The site addressed here, on an immunity 52 family protein from Gammaproteobacteria, mixes two kinds of chemistry. Its helices and loop carry greasy side chains, which favor burial, alongside lysines, arginines and acids, which need water or a polar partner. The binder that must accommodate both is a 115-residue nanobody (VHH). All structures and binding outcomes are computed from models of the complex, and none is measured.

Target sequence: MRFEDGGALVAAIPDVKPIVIRVIQLAVELWPELDWCVLAPKDHYLRTKVFKDRQTVGWVGFCPHVLRAGDFPSADQLIDIPKRGTLIVSCPQVMDEGKRADVQRVAEIDIKLAELGYLPLFMN

Starting nanobody: QVQLQESGGGLVQPGGSLRLSCAASGSTFSEYYMGWYRQPPGKQREWVATILDNGITFYADSVKGRFAISRDNAKNTVYLQMNDLKPEDTAVYYCNAHWDYDDSWGQGTQVTVSS

Predicted structure:
């Protein structure tokens, strides 16, 4: 499952970060077959994603693996979801794909996930 | 759509250096993310390095500090400077260009690191 609405809609909602985190957290907890979930700006998918053939953490992403905080110093938050995996918040505010710091955080996280074998290929 | 051609591969001793080039033909090279991937013998293709359209670079941990990616938009070319080469760097190296929905690959150039 993937939310592709860009930053414009999300950025119009003040204090949206806790809401997005809670909604994705609940979806992951209530839907046992959910295996990857991402919220990211549309242009991130087209232009700023590091790996063409793989998923991305985007701004807020669910990874179905237990992660160690020490492996992800660029992430704003790692939220453990017991028996399911980890919710990754890449940036402290809504990711802006025009902002070098935000793009770099996401790129570093995606790269580390790929090195661990946790960043899946787009299947077919 | 862009067409890519790699060059600069070859046989080199451990500790040596090579510089790979990837020439692009087609339109708007400066808008593409450019990258290098490699496929070691009998293994899956793996990411090596990326340079974004704005010049930001990223590297796989296995090559950080030894490899440097760069681009010359005037020549429509991306480079991979490979220093301190090791036997595990032996692979076919592929150039990749990504822009919007366009995902183009070169045919590859062989790099062999052997004493």
């Amino acid at each position: 499952m993937r939310f592709e609405d860009g930053g414009a809609l999300v950025a119009a909602i003040p204090d949206v970060k806790p809401i997005v985190i809670r909604v994705i957290q609940l979806a992951v907890e209530l839907w046992p077959e959910l295996d990857w979930c991402v919220l990211a700006p549309k242009d991130h998918y087209l232009r700023t994603k590091v790996f063409k053939d793989r998923q991305t953490v985007g701004w807020v992403g669910f990874c179905p693996h237990v992660l160690r905080a020490g492996d992800f110093p660029s992430a704003d938050q790692l939220i453990d979801i017991p028996k399911r995996g980890t919710l990754i918040v890449s940036c402290p505010q809504v990711m802006d794909e025009g902002k070098r710091a935000d793009v770099q955080r996401v790129a570093e996280i995606d790269i580390k996930l790929a090195e661990l074998g946790y960043l899946p290929l787009f299947m077919n | 759509q862009v067409q890519l051609q790699e060059s600069g591969g070859g046989l080199v001793q451990p500790g040596g250096s090579l510089r790979l080039s990837c020439a692009a033909s087609g339109s708007t090279f400066s808008e593409y993310y450019m990258g290098w991937y490699r496929q070691p013998p009998g293994k899956q293709r793996e990411w090596v390095a990326t340079i974004l359209d704005n010049g930001i670079t990223f590297y796989a941990d296995s090559v950080k500090g030894r490899f440097a990616i760069s681009r010359d938009n005037a020549k429509n070319t991306v480079y991979l400077q490979m220093n301190d080469l090791k036997p595990e760097d032996t692979a076919v190296y592929y150039c990749n260009a990504h822009w919007d929905y366009d995902d183009s690959w070169g045919q590859g150039t062989q790099v062999t690191v052997s004493s």

Numbering is sequential along each chain and follows no antibody scheme. Each variant is compared with the parent sequence, the best design up to that point.

## Variant 1

Predicted affinity for the Y33N/I56L/H98I variant rises greatly. The starting nanobody has no reliable pose, so its contacts are unknown. In CDR1, Asn33 now hydrogen-bonds to the target backbone at Leu46, Arg47 and Lys49. Leu56 in CDR2 rests on the target's helical Arg100 and Gln104, while Ile98 in CDR3 lies along the target loop from Lys49 to Lys52. A small amide plausibly suits exposed backbone, but the swaps share the credit. This variant becomes the parent sequence.

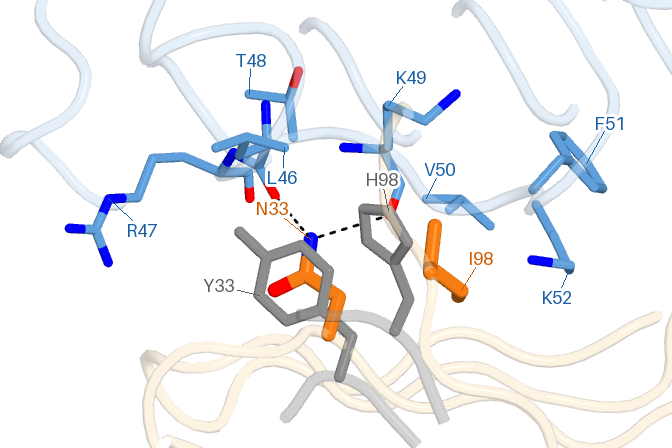
Y33N and H98I beside target residues Leu46 to Lys52, with old side chains gray, new ones orange and the target blue. The close-ups each come from a single predicted structure, whose polar contacts are dashed; a bond that most other predictions lack is treated as absent in the text.

## Variant 2

Note on F58L/I98F: predicted binding falls sharply. In CDR2, Phe58 spans the target's Val50, Gln104, Ala107 and Ile111, whereas the smaller leucine misses Gln104. Phe98 keeps only target Lys52, and the binder's Asn33, Tyr37 and Thr50 lose hydrogen bonds to the loop backbone. New peripheral contacts apparently do not compensate, and the parent sequence is retained.

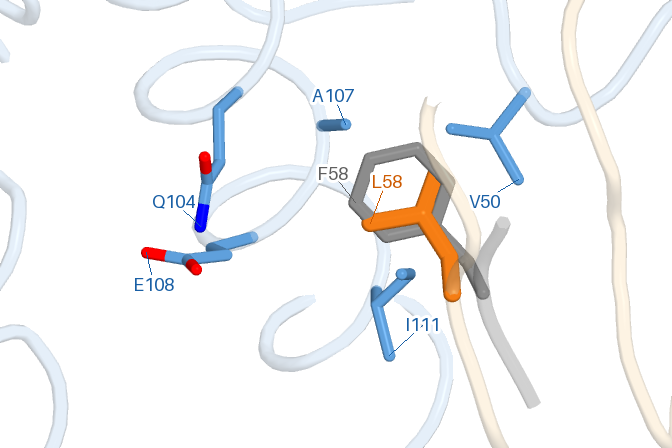
F58L near target Val50, Gln104, Ala107 and Ile111.

## Variant 3

Under L52W/F58V, modelled affinity for the target drops steeply. Leu52 in CDR2 only grazes the target; tryptophan covers its Thr48, Val50, Val103 and Ala107 and bonds to the Thr48 backbone. Val58, however, reaches only target Ile111, and binder Ile98 leaves target Val50. Lost aromatic coverage, crowding by the indole, or both could be responsible. Neither swap is kept.

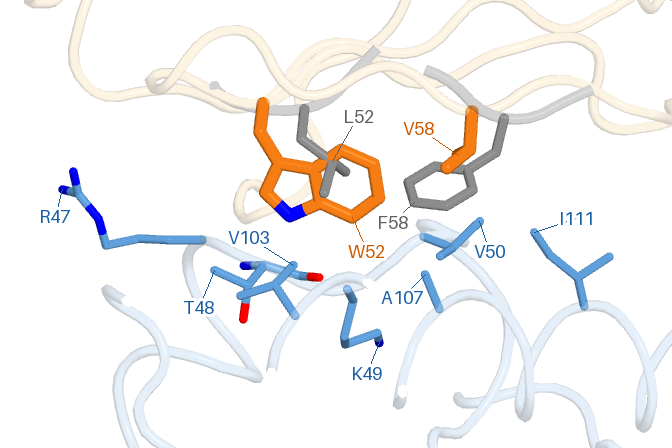
L52W and F58V among target Thr48, Val50, Val103, Ala107 and Ile111.

## Variant 4

The computed binding verdict for L52W/D102E is much worse. Trp52 again adds packing, this time with a hydrogen bond to the target's Lys49 backbone, and the backbone of Glu102 in CDR3 bonds to target Lys52. Meanwhile binder Asn33, Asn54 and Phe58 lose their links to target Lys49, Arg100 and Gln104, respectively. With Phe58 present, the loss suggests that the indole itself displaces its neighbors. The parent sequence stands.

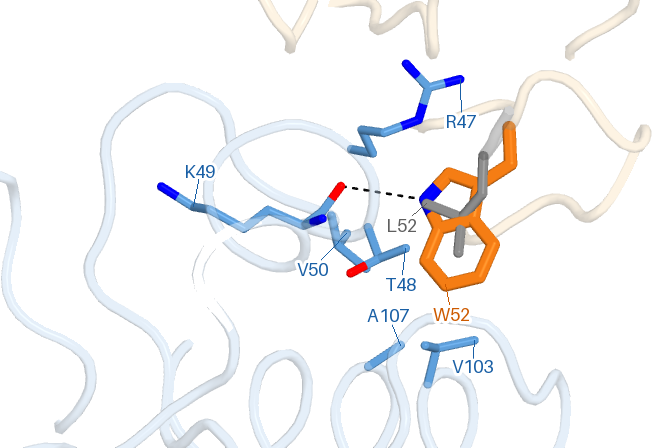
L52W against target Thr48, Lys49, Val103 and Ala107.

## Variant 5

L52M/L56F/N96T on the binder leaves predicted binding about level with the parent sequence. Met52 settles on target Thr48 and Val103, perhaps tolerated because it is flexible. Phe56 trades target Gln104 for Val103, and Thr96 in CDR3 reproduces the asparagine's contacts with target Lys52. Binder Tyr37 gains contacts with target Lys52 and Asp53, while binder Asn54 loses its bond to Arg100. The swaps are not adopted.

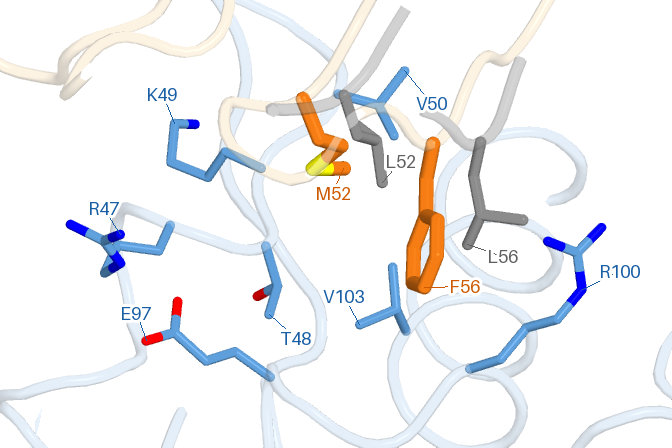
L52M and L56F near target Thr48, Arg100 and Val103.

## Variant 6

For the N33S/D53N variant, predicted binding stays essentially unchanged. The shorter Ser33 bonds to the target backbone only at Arg47. Neutralizing the binder's Asp53, in CDR2, removes a salt bridge to that arginine but preserves the packing. The ion pair may be worth little because water competes for it. The parent sequence remains.

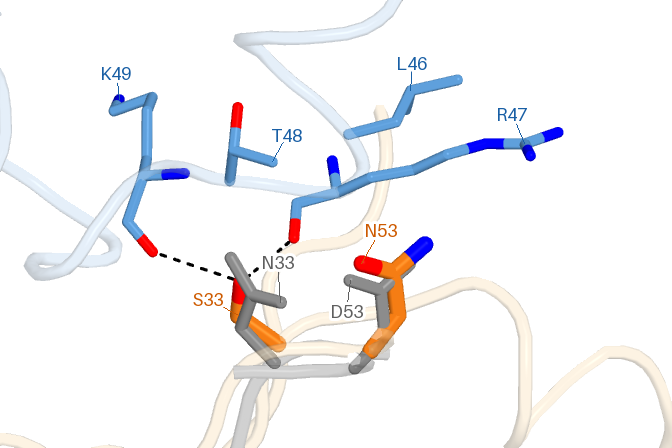
N33S and D53N beside target Leu46, Arg47 and Lys49.

## Variant 7

Predicted affinity for the I98Y/D100E/D103E variant goes up. All three swaps lie in CDR3. Tyr98 replaces much of the isoleucine's packing with hydrogen bonds to the target backbone at Lys49 and Val50, while still leaning on Lys52. Where Asp100 had no stable contact, Glu100 packs against target Leu46 and uses its backbone to bond to Leu46 and Lys52. Binder Glu103 closes on target Lys52, and binder Tyr101 gains Leu46.

The binder's Asn33, Tyr37 and Thr50 give up some backbone bonds, so CDR3 appears to take over much of the grip on the loop. All three swaps enter the parent sequence.

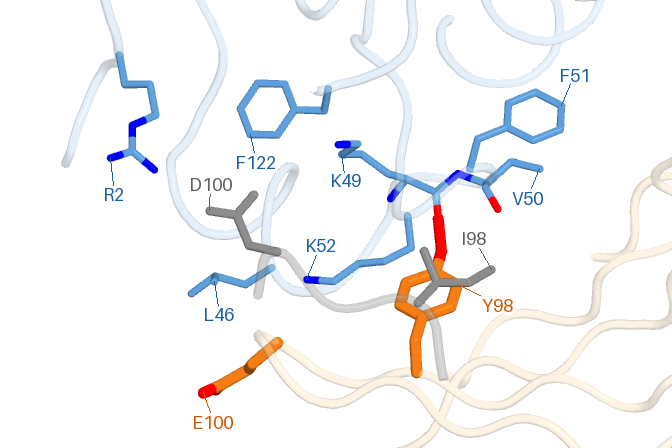
I98Y and D100E along target Leu46, Lys49, Val50 and Lys52.

## Variant 8

Note on N54E/Y98F/E100R: binding is predicted to go down. Glu54 in CDR2 keeps the backbone bond to target Arg100. Phe98, lacking a hydroxyl, loses the bonds to target Lys49 and Val50. The binder's new Arg100 holds target Leu46 but not Lys52, and brings positive charge to a basic loop. Either CDR3 swap could explain the decline, and the variant is dropped.

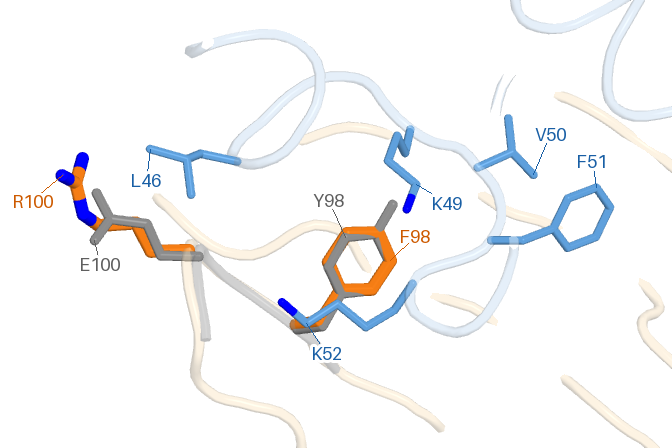
Y98F and E100R near target Leu46, Lys49, Val50 and Lys52.

## Variant 9

Under L56W/Y98W, computed affinity falls a long way. Trp56 adds target Lys99 to the leucine's Arg100 and Val103. Trp98 packs on target Leu46, Lys49 and Lys52 but makes none of the tyrosine's hydrogen bonds. Binder Thr50, Asn54 and Phe58 also lose contacts, suggesting that the larger rings disturb the fit. The parent sequence is unchanged.

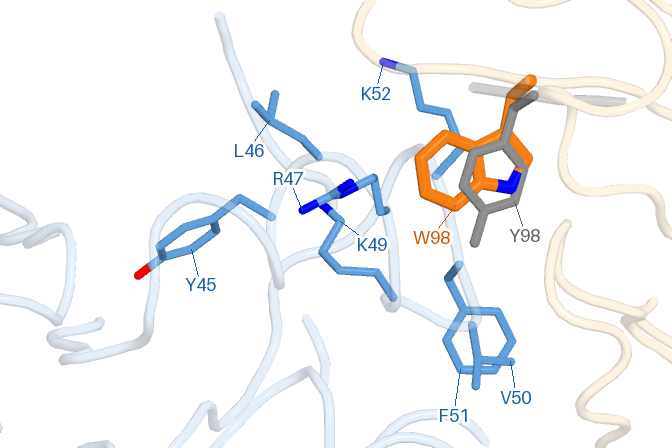
Y98W against target Leu46, Lys49 and Lys52.

## Variant 10

The predicted verdict on N54L/L56F/F58Y is much weaker binding. Leu54 loses the backbone bond to target Arg100, Phe56 keeps the leucine's partners, and Tyr58 misses target Gln104. Binder Thr50 and Tyr98 both lose hold of target Val50. Variant 5 tolerated Phe56 and the loss of that Arg100 bond, so suspicion falls on Leu54 itself or on the new hydroxyl beside a largely nonpolar patch. No swap is kept.

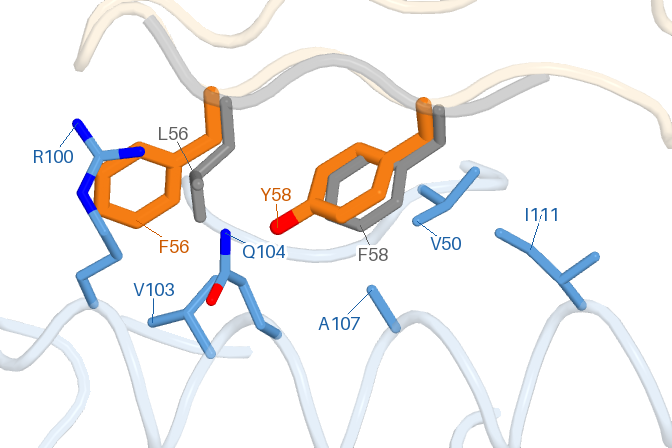
F58Y and L56F near target Val50, Arg100, Val103, Ala107 and Ile111.

## Variant 11

T50P/D53E/F58Y on the binder puts modelled binding far below the parent sequence. Pro50 still touches target Val50, though proline may strain the CDR2 strand. Glu53 loses the salt bridge to target Arg47, and Tyr58 again misses Gln104. The binder's Trp47 and Tyr98 lose their contacts with target Val50. The recurrence suggests that Tyr58 fits poorly, without isolating it. The variant is set aside.

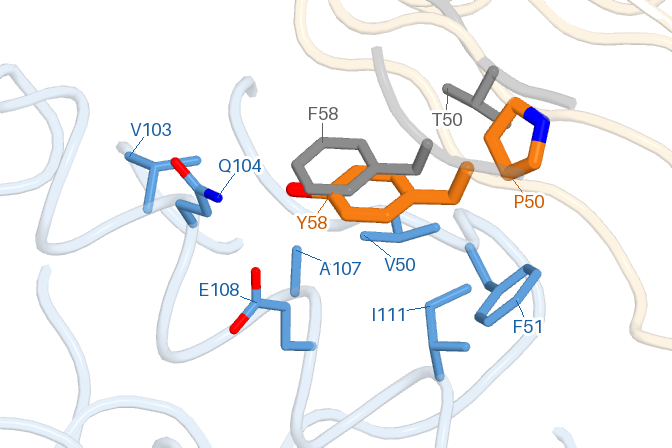
F58Y and T50P around target Val50, Gln104, Ala107 and Ile111.

## Variant 12

For the Y98A/E100D/E103S variant, predicted binding deteriorates severely. Ala98 keeps only packing on target Lys52, Asp100 merely brushes target Leu46, and Ser103 has no lasting contact. Binder Tyr101 also leaves Leu46, and the pose shifts. These shorter side chains probably cannot span the gap to the loop. The parent sequence is retained.

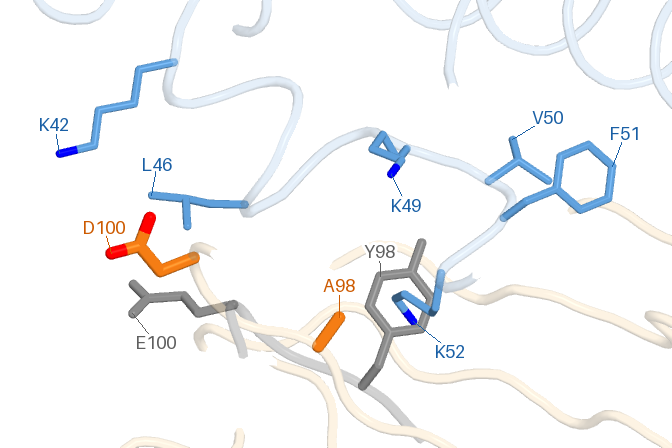
Y98A and E100D facing target Leu46, Lys49, Val50 and Lys52.

## Variant 13

Predicted affinity for the N33K/L52F/E103D variant goes down. Lys33 bonds to the target backbone at Lys49 instead of Arg47, and Asp103 still packs on target Lys52. Phe52 extends from target Thr48 onto Val50 and Val103, while binder Trp47 and Thr50 lose Val50 and Tyr98 loses its bond to target Lys49. The ring may be competing for occupied space, and the added positive charge may also cost. The swaps are discarded.

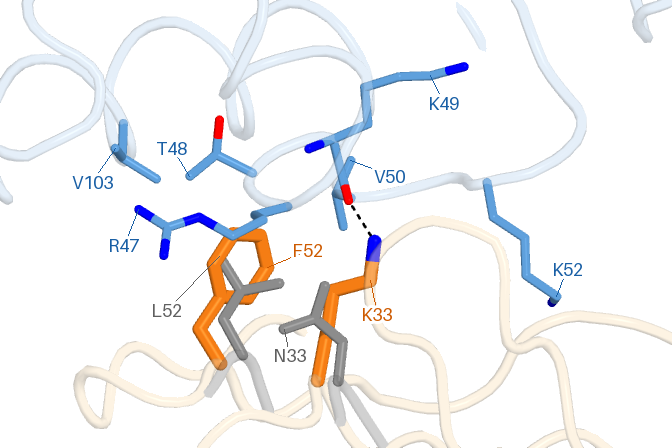
L52F and N33K near target Arg47, Thr48, Lys49, Val50 and Val103.

## Variant 14

Note on T50L/D53V/Y101F: expected binding stays about the same. Leu50 and Phe101 preserve packing on target Val50 and Leu46, respectively. Val53 abandons the salt bridge, again suggesting that it is dispensable. Binder residues 98 to 100 gain packing on target Arg47, which may offset the loss of target Val50 by Phe58 and Tyr98 and of target Lys52 by Glu103. The parent sequence stays.

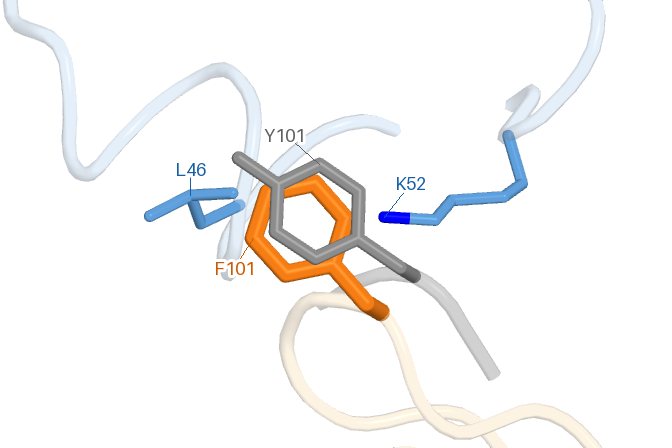
Y101F beside target Leu46 and Lys52.

## Variant 15

Under L52Y/N54E/L56P, predicted affinity drops heavily. Tyr52 adds hydrogen bonds to the target backbone at Thr48 and Val50, but binder Phe58 and Tyr98 lose their own contacts with Val50. Glu54 disengages from target Arg100, and Pro56 loses target Val103. An aromatic at binder position 52 again gains contacts as others are lost, though the proline may also distort CDR2. Nothing is carried forward.

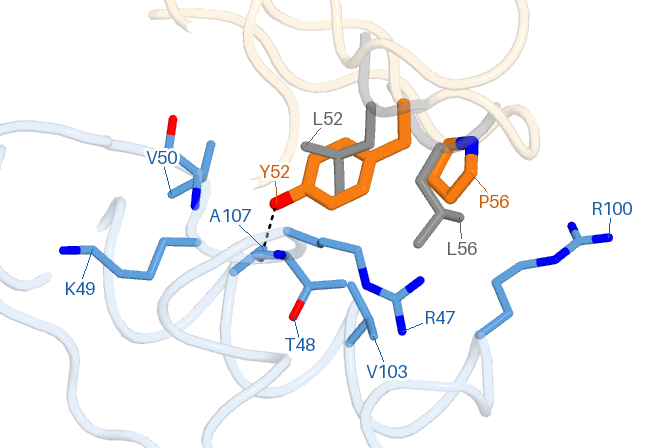
L52Y and L56P near target Thr48, Val50, Arg100 and Val103.

## Variant 16

The computed binding verdict for N54T/N96Q is an improvement. Thr54 keeps the asparagine's backbone bond to target Arg100. Gln96 just reaches target Lys52, whereas Asn96 has no stable contact in this parent. Such small contact changes do not explain the gain. Both swaps join the parent sequence.

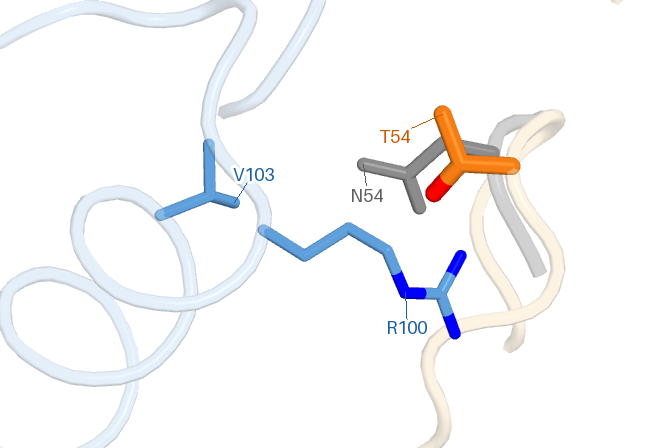
N54T near target Arg100 and Val103.

## Variant 17

L56I/Y101W/D102E on the binder lowers predicted binding relative to the parent sequence. Ile56 adds target Gln104 to the leucine's contacts, while Trp101 stays on target Leu46 and Glu102 still only skims Lys52. Binder Thr50 loses target Val50, and Thr54 loses its bond to target Arg100. Branching close to the backbone at position 56 may reposition CDR2, although no swap is isolated. The variant is not kept.

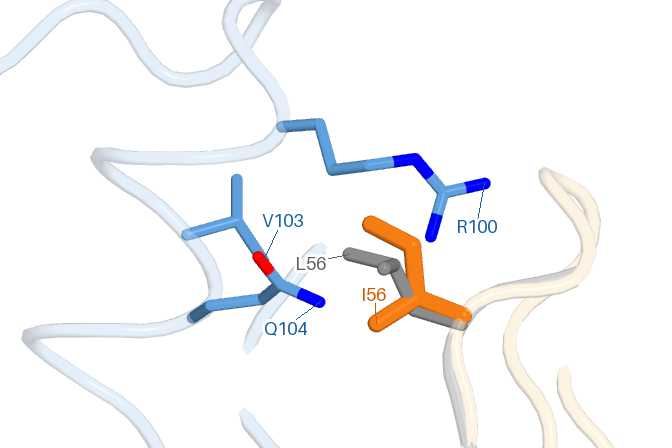
L56I against target Arg100, Val103 and Gln104.

## Variant 18

For the T50L/L56V/Y101F variant, predicted binding deteriorates greatly. The nanobody adopts a different pose, with Phe101 moving from target Leu46 to Ala114 and Glu115. Leu50 and Val56 are left with faint contacts. Variant 14 tolerated T50L and Y101F, which points toward the short, branched Val56, but the backgrounds differ at positions 53, 54 and 96. The parent sequence is retained.

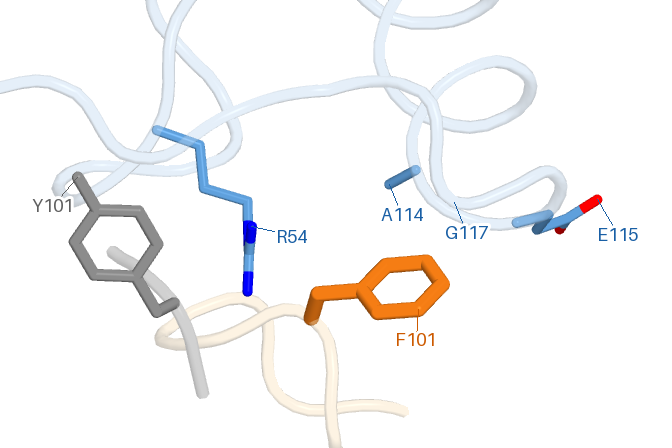
Y101F near target Ala114 and Glu115, with the old binder laid onto the new pose.

## Resulting design and target preferences

The best design overall is variant 16, which carries Y33N/N54T/I56L/N96Q/H98Y/D100E/D103E. Its modelled interface is confident, and it is predicted to bind far better than the starting nanobody.

Final sequence: QVQLQESGGGLVQPGGSLRLSCAASGSTFSEYNMGWYRQPPGKQREWVATILDTGLTFYADSVKGRFAISRDNAKNTVYLQMNDLKPEDTAVYYCQAYWEYDESWGQGTQVTVSS

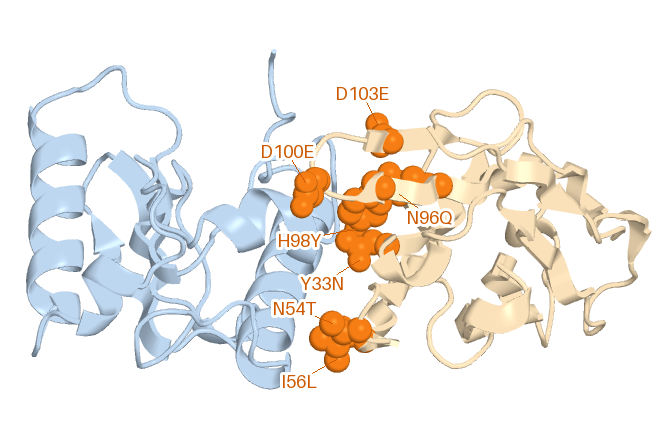
The whole final complex, with the target pale blue, the binder pale orange and side chains that differ from the start as orange spheres.

Because swaps were always combined, preferences at single positions are inferences. Along the target's Leu46 to Lys52 stretch, the predictions favor hydrogen bonds to backbone: a small polar residue at binder position 33, and tyrosine at 98. They also favor glutamates at binder positions 100 and 103, long enough to reach target Leu46 and Lys52, with an aromatic at 101 covering Leu46.

On the target's Val50, Ala107 and Ile111, the predictions favor nonpolar rings, chiefly binder Phe58, supported by framework Trp47, with Thr50 also touching Val50. Leucine at binder position 56 suits target Arg100 and Val103, beside a threonine at 54 whose backbone bonds to that arginine. The salt bridge from binder Asp53 appears optional.

The predictions disfavor aromatics at binder position 52, any tested replacement of Phe58, and phenylalanine, tryptophan or alanine at 98. Variants with proline in CDR2, added positive charge facing the basic loop, or valine, isoleucine or tryptophan in place of Leu56 also fare worse. Above all, they argue against bulk that gains contacts of its own while displacing those of its neighbors.